# Designing a nanobody against a phage tail collar protein

The target is a bacterial phage tail collar domain-containing protein.

Target sequence: MEGTIGEIRGFAGNFAPRSWAFCAGQLMSIAQNTALFSILGTTYGGDGRTTFGLPDLRGRIPISAGMGPGLSDHRLGSRGGVETVTLNLLQLPSHHHFATTANPMTITTSMTAKDGAATTDTPAAGLSLAKGNTEVNFAATPTNMYGSAGNDVTLSSGTSQIPSGQPVSVEPTGGNQSHTNMQPYLTIYWIICMFGVYPSRN

Starting nanobody, numbered sequentially along the chain: QVQLQESGGGLVQPGGSLRLSCIASGRTSSIIFVGWFRQVPGKERTFVSGIVGINDKTYYVNSVKGRFTISRDRAKNTVYLQMNSLKPEDTAVYYCAAQLQYNPETYWGQGTQVTVSS

Predicted structure:
């Protein structure tokens, strides 16, 4: 297969044709490839004394070197891009979530009284309302303190607080997994001409 | 089918000069690159300088830039390496090598000894 030294082609066979090599980033002997070395130098690797490197196109798309209008500068032999992406918090758009409790909260207050004779007329902590009575000569006379519901009046009241600010926990979602950053692709080999016609310079 | 013959090696003091010659014979019209390599005993050959057959563009390893000059006389099929300001570390056997168009084989000369010592 004829070629110009340093020419790269796509090749659909599973072997490198005679005088061609796969572009797999391998180090080559300068002594055995002096003409190719005069073209590539150490652009793709090697020490420039005994070895030089070939391009490595395994898993890479070639792009033109230089700086296109409105684009970054891409030096010859440079590499870039990533096969996968894992997003971080700085890469998400600003957003929020609404949350609400499933049901209104209610407070149930119970009032209880002692089913037994009252023993004091003085309120104090730890006492309960009880059956009213007046004691005369060691005999207790009941006092009516209750009536049927109706015509009710609100007494002076204290406050009852529900636990306000019950935190609503918004659980995390998403797994922080990477996703592919590769377009649909089909692999073929890329081959470079080692021996052939020497390219002329302008 | 190219034969290469080096000449011009020898013993020289540090700071001295030598001029190596590489005479090519045979199918010389196919030569696309001529290079000089050097080898210190116990080590592999390393590239020193080279010249492209079609346009005479020259190449040098960094350690010899400014001191060595490669040139060619097309009429005599001869490539020269002018070595100036020689240092003891330039002591080696110097080989001429040629690569031909479409031919993966590198053709080598027999080598010439360069010794730089006080």
């Amino acid at each position: 297969m004829e070629g110009t030294i340093g020419e790269i082609r796509g090749f659909a066979g599973n072997f490198a044709p005679r005088s061609w090599a796969f572009c797999a980033g391998q180090l080559m002997s300068i002594a055995q490839n002096t003409a190719l070395f005069s073209i590539l130098g150490t652009t793709y690797g090697g020490d420039g004394r005994t070895t030089f490197g070939l391009p490595d196109l395994r898993g890479r798309i070639p792009i033109s070197a230089g700086m296109g209008p409105g684009l970054s500068d891409h030096r010859l032999g440079s590499r870039g891009g990533v096969e996968t992406v894992t997003l971080n918090l700085l890469q998400l758009p600003s957003h929020h979530h609404f949350a609400t409790t499933a049901n209104p909260m209610t407070i149930t207050t119970s009032m209880t009284a002692k089913d037994g004779a009252a023993t004091t007329d003085t309120p104090a902590a730890g006492l309960s309302l009880a059956k009213g009575n007046t004691e005369v000569n060691f005999a207790a006379t009941p006092t009516n303190m209750y009536g049927s519901a109706g015509n009710d009046v609100t007494l002076s009241s204290g406050t009852s607080q529900i636990p306000s600010g019950q935190p609503v926990s918004v659980e995390p979602t998403g797994g922080n997994q990477s996703h592919t950053n590769m377009q649909p692709y089909l692999t073929i080999y890329w081959i470079i001409c080692m021996f052939g016609v020497y390219p002329s310079r302008n | 089918q190219v034969q290469l013959q080096e000449s011009g090696g020898g013993l020289v003091q540090p700071g001295g000069s030598l001029r190596l010659s590489c005479i090519a014979s045979g199918r010389t019209s196919s030569i696309i690159f001529v290079g000089w390599f050097r080898q210190v005993p116990g080590k592999e050959r390393t590239f020193v300088s080279g010249i492209v057959g079609i346009n005479d563009k020259t190449y040098y390893v960094n350690s010899v830039k400014g001191r060595f000059t490669i040139s060619r006389d097309r009429a005599k099929n001869t490539v020269y390496l002018q070595m100036n300001s020689l240092k003891p570390e330039d002591t080696a056997v110097y080989y001429c090598a040629a690569q031909l168009q479409y031919n993966p084989e590198t053709y080598w000369g027999q080598g010439t000894q360069v010794t730089v010592s006080s």

All structures and effects on binding described here are a model's predictions, not measurements.

## Trial 1

What happens when the binder receives N55D in CDR2 and Y102W in CDR3?

The modelled interface improves, and both replacements enter the best design so far. W102 keeps tyrosine's contacts with target G196 and V197 and also reaches E2. D55 only grazes target S200 and R201, but its negative charge may suit the arginine, and binder K57 no longer holds a like charge near R201. Either replacement could be responsible.

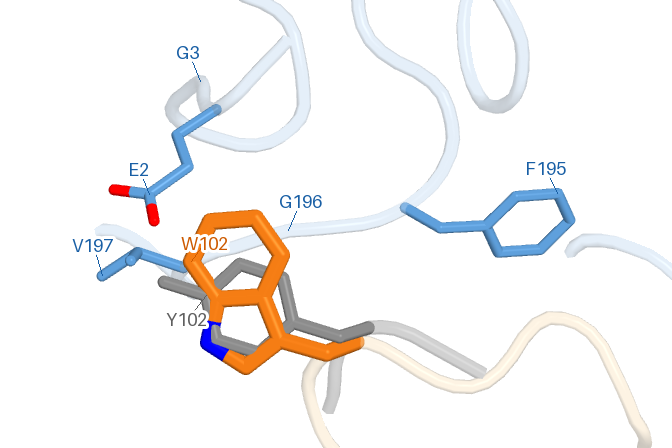
Y102W beside target E2 and F195 to V197, with the old side chain gray, the new one orange and the target blue. Each close-up shows one of several predicted models, with close polar atoms joined by dashes; the discussion ignores those that don't recur across predictions.

## Trial 2

How does T106V in CDR3 affect the design?

It is computed to be unfavorable and is dropped. Threonine hydrogen-bonds to the backbone of target A31. Valine is similar in size but has no hydroxyl, and it rests against target Q32 instead. That contact apparently cannot make up for the lost bond.

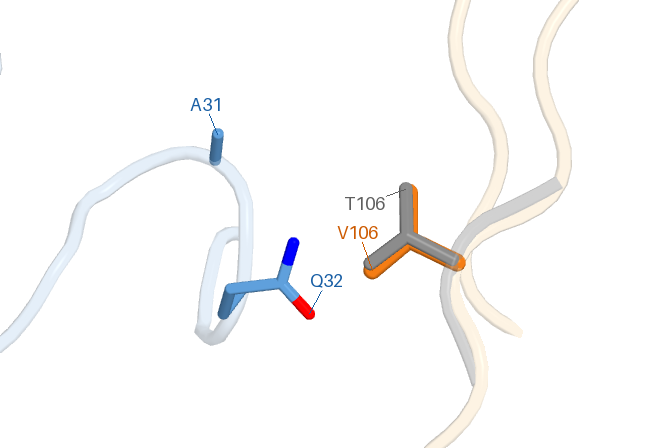
T106V beside target A31 and Q32.

## Trial 3

What follows from removing a hydroxyl in CDR2 with Y59F?

The variant is expected to be a stronger binder and becomes the best design so far. The ring stays against target S38 but gives up hydrogen bonds to the S38 backbone and to target R201. Meanwhile, binder D55 gains a bond to the R201 backbone. Losing the hydroxyl may let the loop settle into a better arrangement.

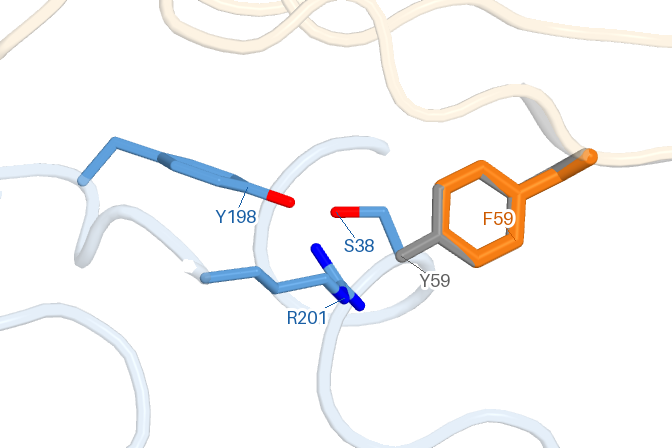
Y59F with target S38, Y198 and R201.

## Trial 4

How does the binder fare with D55L in CDR2 and P104V in CDR3?

The modelled interface deteriorates sharply, so neither is kept. Leucine's side chain cannot hydrogen-bond to the backbone of target R201. Valine still meets target F195 but lacks proline's rigidity. Elsewhere, binder F33 and I54 lose contact with target S38 and S200, and binder Q99 loses its bond to the target A35 backbone. The disturbance is broad, and either replacement could cause it.

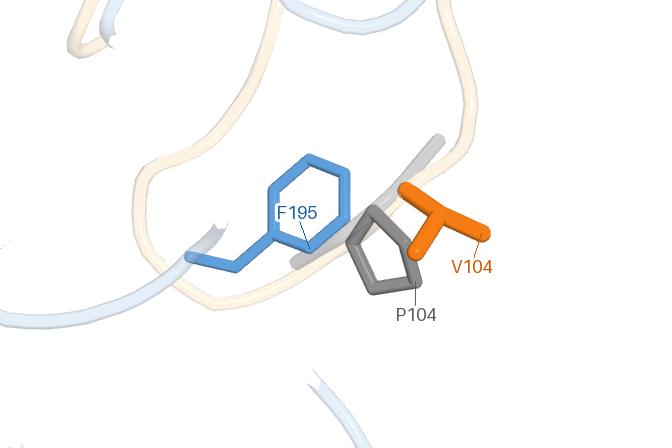
P104V next to target F195.

## Trial 5

What is the effect of pairing F33E in CDR1 with F59L in CDR2?

The pair is computed to be strongly unfavorable and is discarded. The model cannot place this binder reliably. Both rings had rested on target S38, and F33 also on T34. Removing them while bringing a charge to this uncharged helical patch is a plausible cause.

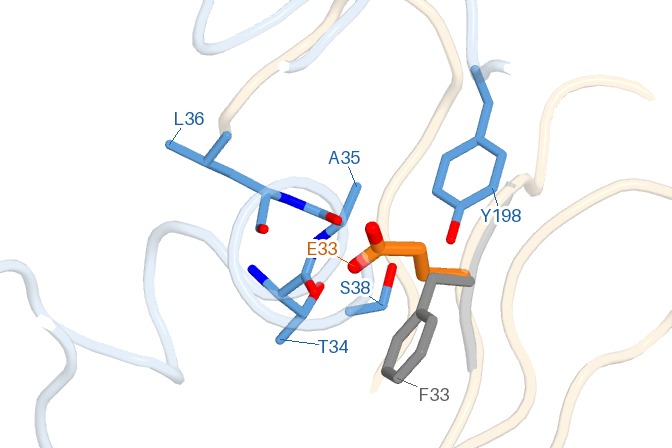
F33E laid onto the earlier pose, near target T34, A35 and S38.

## Trial 6

What do Q99D and W102G do together in CDR3?

A much weaker binder is expected, with no dependable pose, and both are rejected. Q99 had hydrogen-bonded to target T34 and to the backbone of T34 and A35. Aspartate is shorter and lacks the amide's donor group. Glycine also removes the ring that covered target E2, G196 and V197, so two footholds probably go at once.

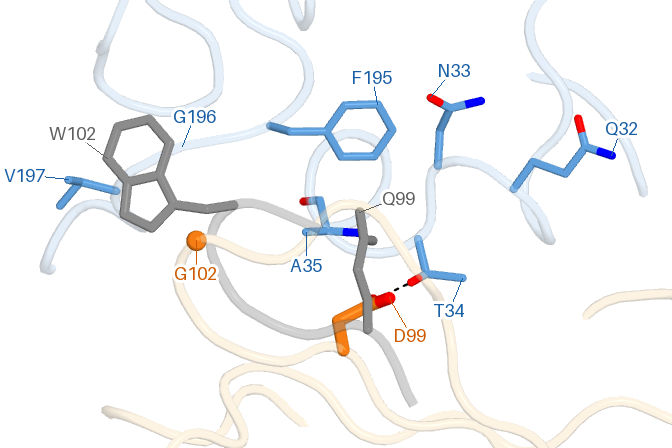
Q99D and W102G with target Q32 to A35 and F195 to V197.

## Trial 7

What if F59Y restores the CDR2 tyrosine while T106Q lengthens a CDR3 side chain?

The modelled interface deteriorates greatly, and the best design so far stands. Y59 recovers its bonds to target S38 and R201, while Q106 keeps the target A31 backbone bond and adds one to T34. These contacts do not explain the decline. Trial 3 suggests that tyrosine bears some of the cost, and extra hydrogen bonds evidently need not help.

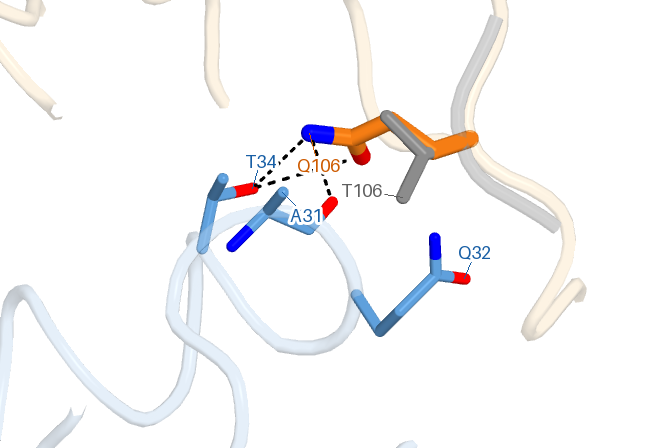
T106Q beside target A31, Q32 and T34.

## Trial 8

How does D55E, with the same charge on a longer side chain, compare?

This replacement is computed to be unfavorable, so D55 stays. Glutamate loses the bond to the target R201 backbone and merely brushes Y198, S200 and R201. Binder K57 again lies near the like-charged R201, and several neighboring contacts shift. Reach seems to matter here, beyond charge alone.

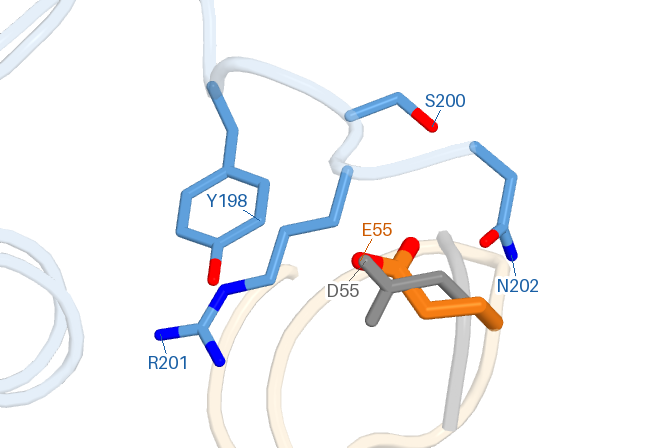
D55E near target Y198, S200 and R201.

## Trial 9

What comes of I32L and F33Y, side by side in CDR1?

The result is expected to be a far weaker binder and is set aside. I32 had touched target A35 and Y198, and F33 had touched T34 and S38, but the variant has no reliable pose. Different branching or an added hydroxyl might crowd the target helix, though neither is tested alone.

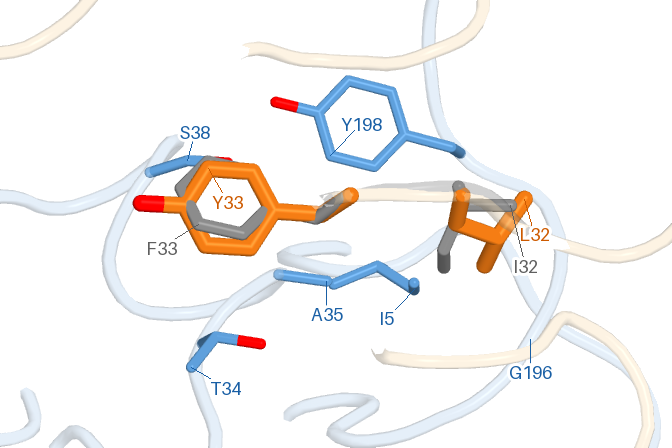
I32L and F33Y laid onto the earlier pose, near target T34, A35, S38 and Y198.

## Trial 10

How does the interface respond to T106W in CDR3?

It deteriorates severely in the model, which finds no convincing placement, so threonine stays. Tryptophan removes the hydroxyl that bonded to the target A31 backbone and adds a bulky double ring. Since the smaller valine cost less, crowding probably compounds the loss.

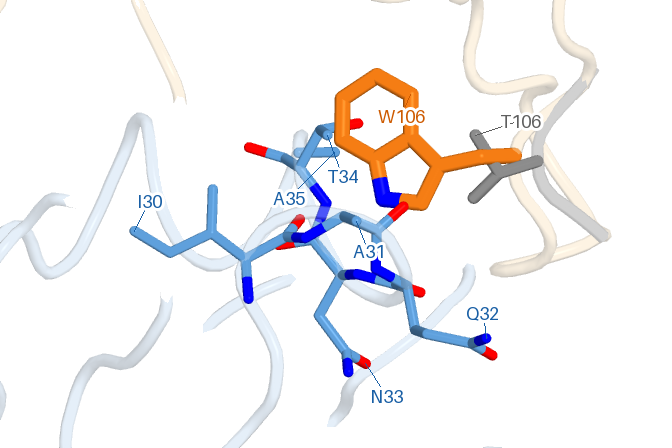
T106W laid onto the earlier pose, beside target I30 to A35.

## Trial 11

What results from F33I in CDR1 together with K57Y in CDR2?

The combination is computed to be favorable, and both join the best design so far. I33 lies against target T34 and A35, where phenylalanine met T34 and S38. Y57 keeps the contact with target R201 without lysine's positive charge. Binder F59 now also reaches target T34 and F37, and binder Q99 adds a bond to the target Q32 backbone, although binder I32 loses its contacts. A closer fit on the helix and less repulsion could each contribute.

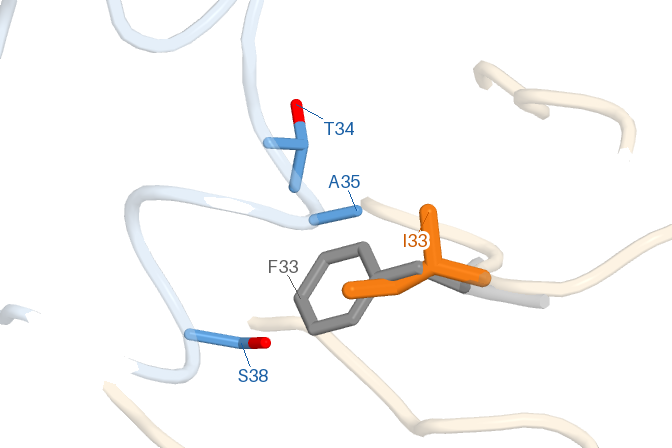
F33I against target T34, A35 and S38.

## Trial 12

Where do Q101E and W102Y in CDR3 leave the design?

The modelled interface is about as good as before, and neither is adopted. Position 101 only skims target G196 and V197 with either side chain. Y102 covers target E2, G196 and V197 just as tryptophan did, suggesting that either ring can serve.

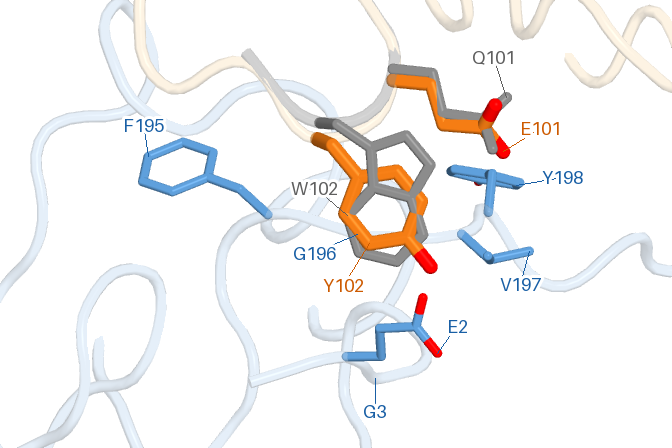
Q101E and W102Y near target E2, G196 and V197.

## Trial 13

What happens with I33N in CDR1 and Q99T in CDR3?

They are computed to be highly unfavorable, leaving no trustworthy pose, and are dropped. Asparagine puts a polar amide where isoleucine met target T34 and A35. Threonine is probably too short to reproduce glutamine's bonds to the backbone of target Q32, T34 and A35. Both act on the same stretch, and their effects cannot be separated.

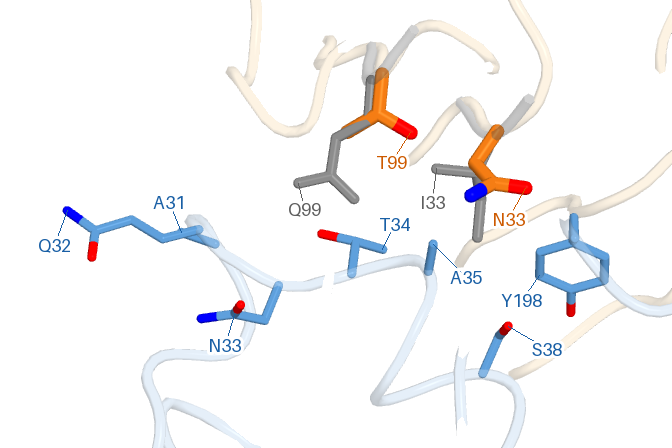
I33N and Q99T laid onto the earlier pose, beside target A31 to A35 and S38.

## Trial 14

What does trimming a methyl group with T106S do?

The computed effect is neutral, and T106 is retained. Serine makes the same bond to the target A31 backbone. Alongside the valine and tryptophan results, this suggests that a small side chain with a hydroxyl is what counts.

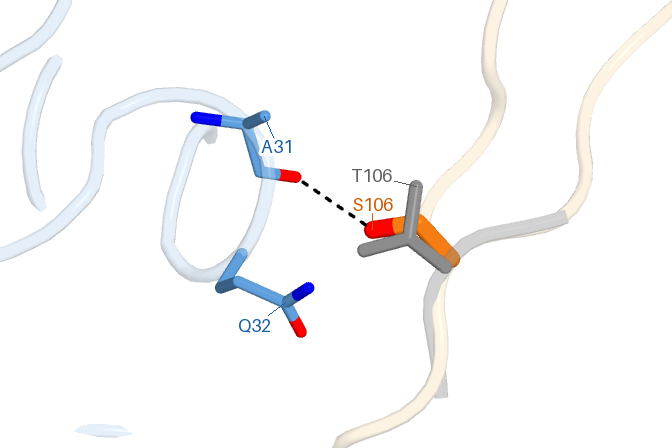
T106S beside target A31 and Q32.

## Trial 15

How does Y57F in CDR2 combine with T106S?

Binding is expected to be essentially unchanged, so the best design so far remains. F57 rests on target R201 as tyrosine did, and S106 keeps its bond to target A31. Because T106S was neutral alone, the hydroxyl of Y57 appears dispensable.

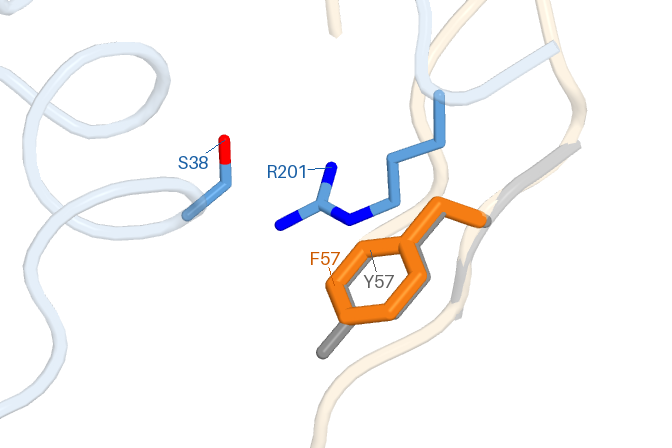
Y57F with target S38 and R201.

## Trial 16

What is the outcome of I54L and F59L in CDR2?

The modelled interface deteriorates, and neither is carried forward. L54 loses isoleucine's contact with target S200. L59 still meets target F37 and S38 but no longer reaches T34. Binder Q101 moves closer to target G196 and V197, which apparently does not compensate. Either leucine may fit less well than the residue it replaces.

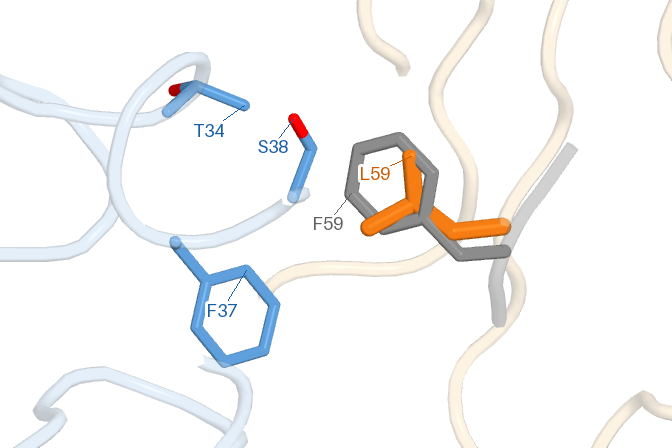
F59L beside target T34, F37 and S38.

## What the target wants from a binder

The best design overall comes from trial 11 and carries F33I, N55D, K57Y, Y59F and Y102W. It is expected to be a much stronger binder than the starting nanobody, and its interface is predicted with confidence.

Final sequence: QVQLQESGGGLVQPGGSLRLSCIASGRTSSIIIVGWFRQVPGKERTFVSGIVGIDDYTFYVNSVKGRFTISRDRAKNTVYLQMNSLKPEDTAVYYCAAQLQWNPETYWGQGTQVTVSS

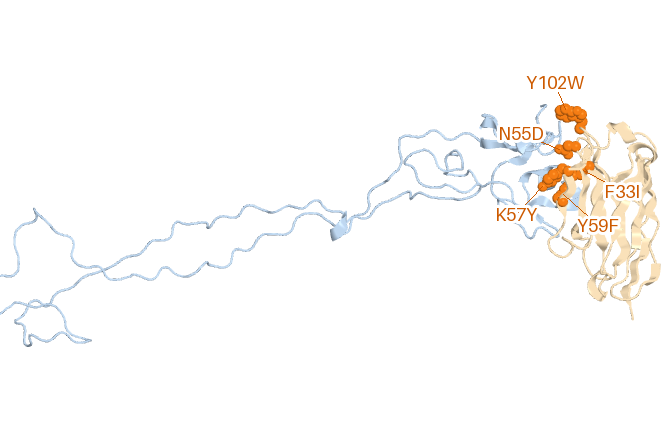
The final complex, with the target pale blue, the binder pale orange and the side chains that differ from the start as orange spheres.

Along the target's helical region from I30 to S38, the predictions favor nonpolar side chains combined with well-placed backbone hydrogen bonds. The binder supplies isoleucine at 33, phenylalanine rather than tyrosine at 59, glutamine at 99, and threonine or serine at 106. The support for 33 and 99 comes only from paired replacements.

At the target's C-terminal loop, the predictions favor a short aspartate at binder position 55 for the R201 backbone, an aromatic ring at 57 against R201, and tryptophan or tyrosine at 102 over E2, G196 and V197. Binder V52, I54 and P104 add contacts with target Y198, S200 and F195.

The binder's framework also contributes, though it was never varied. Its F37 and W108 meet target A31, its E44 and T46 meet target T50, and its F47 lies against target I30, F37 and R49, with a backbone hydrogen bond to R49.

The predictions argue against a longer acid at binder position 55 and against bulk or loss of the hydroxyl at 106. Less certainly, they disfavor polar or charged residues at 33, shorter side chains at 99, glycine at 102 and leucine at 54, 55 or 59.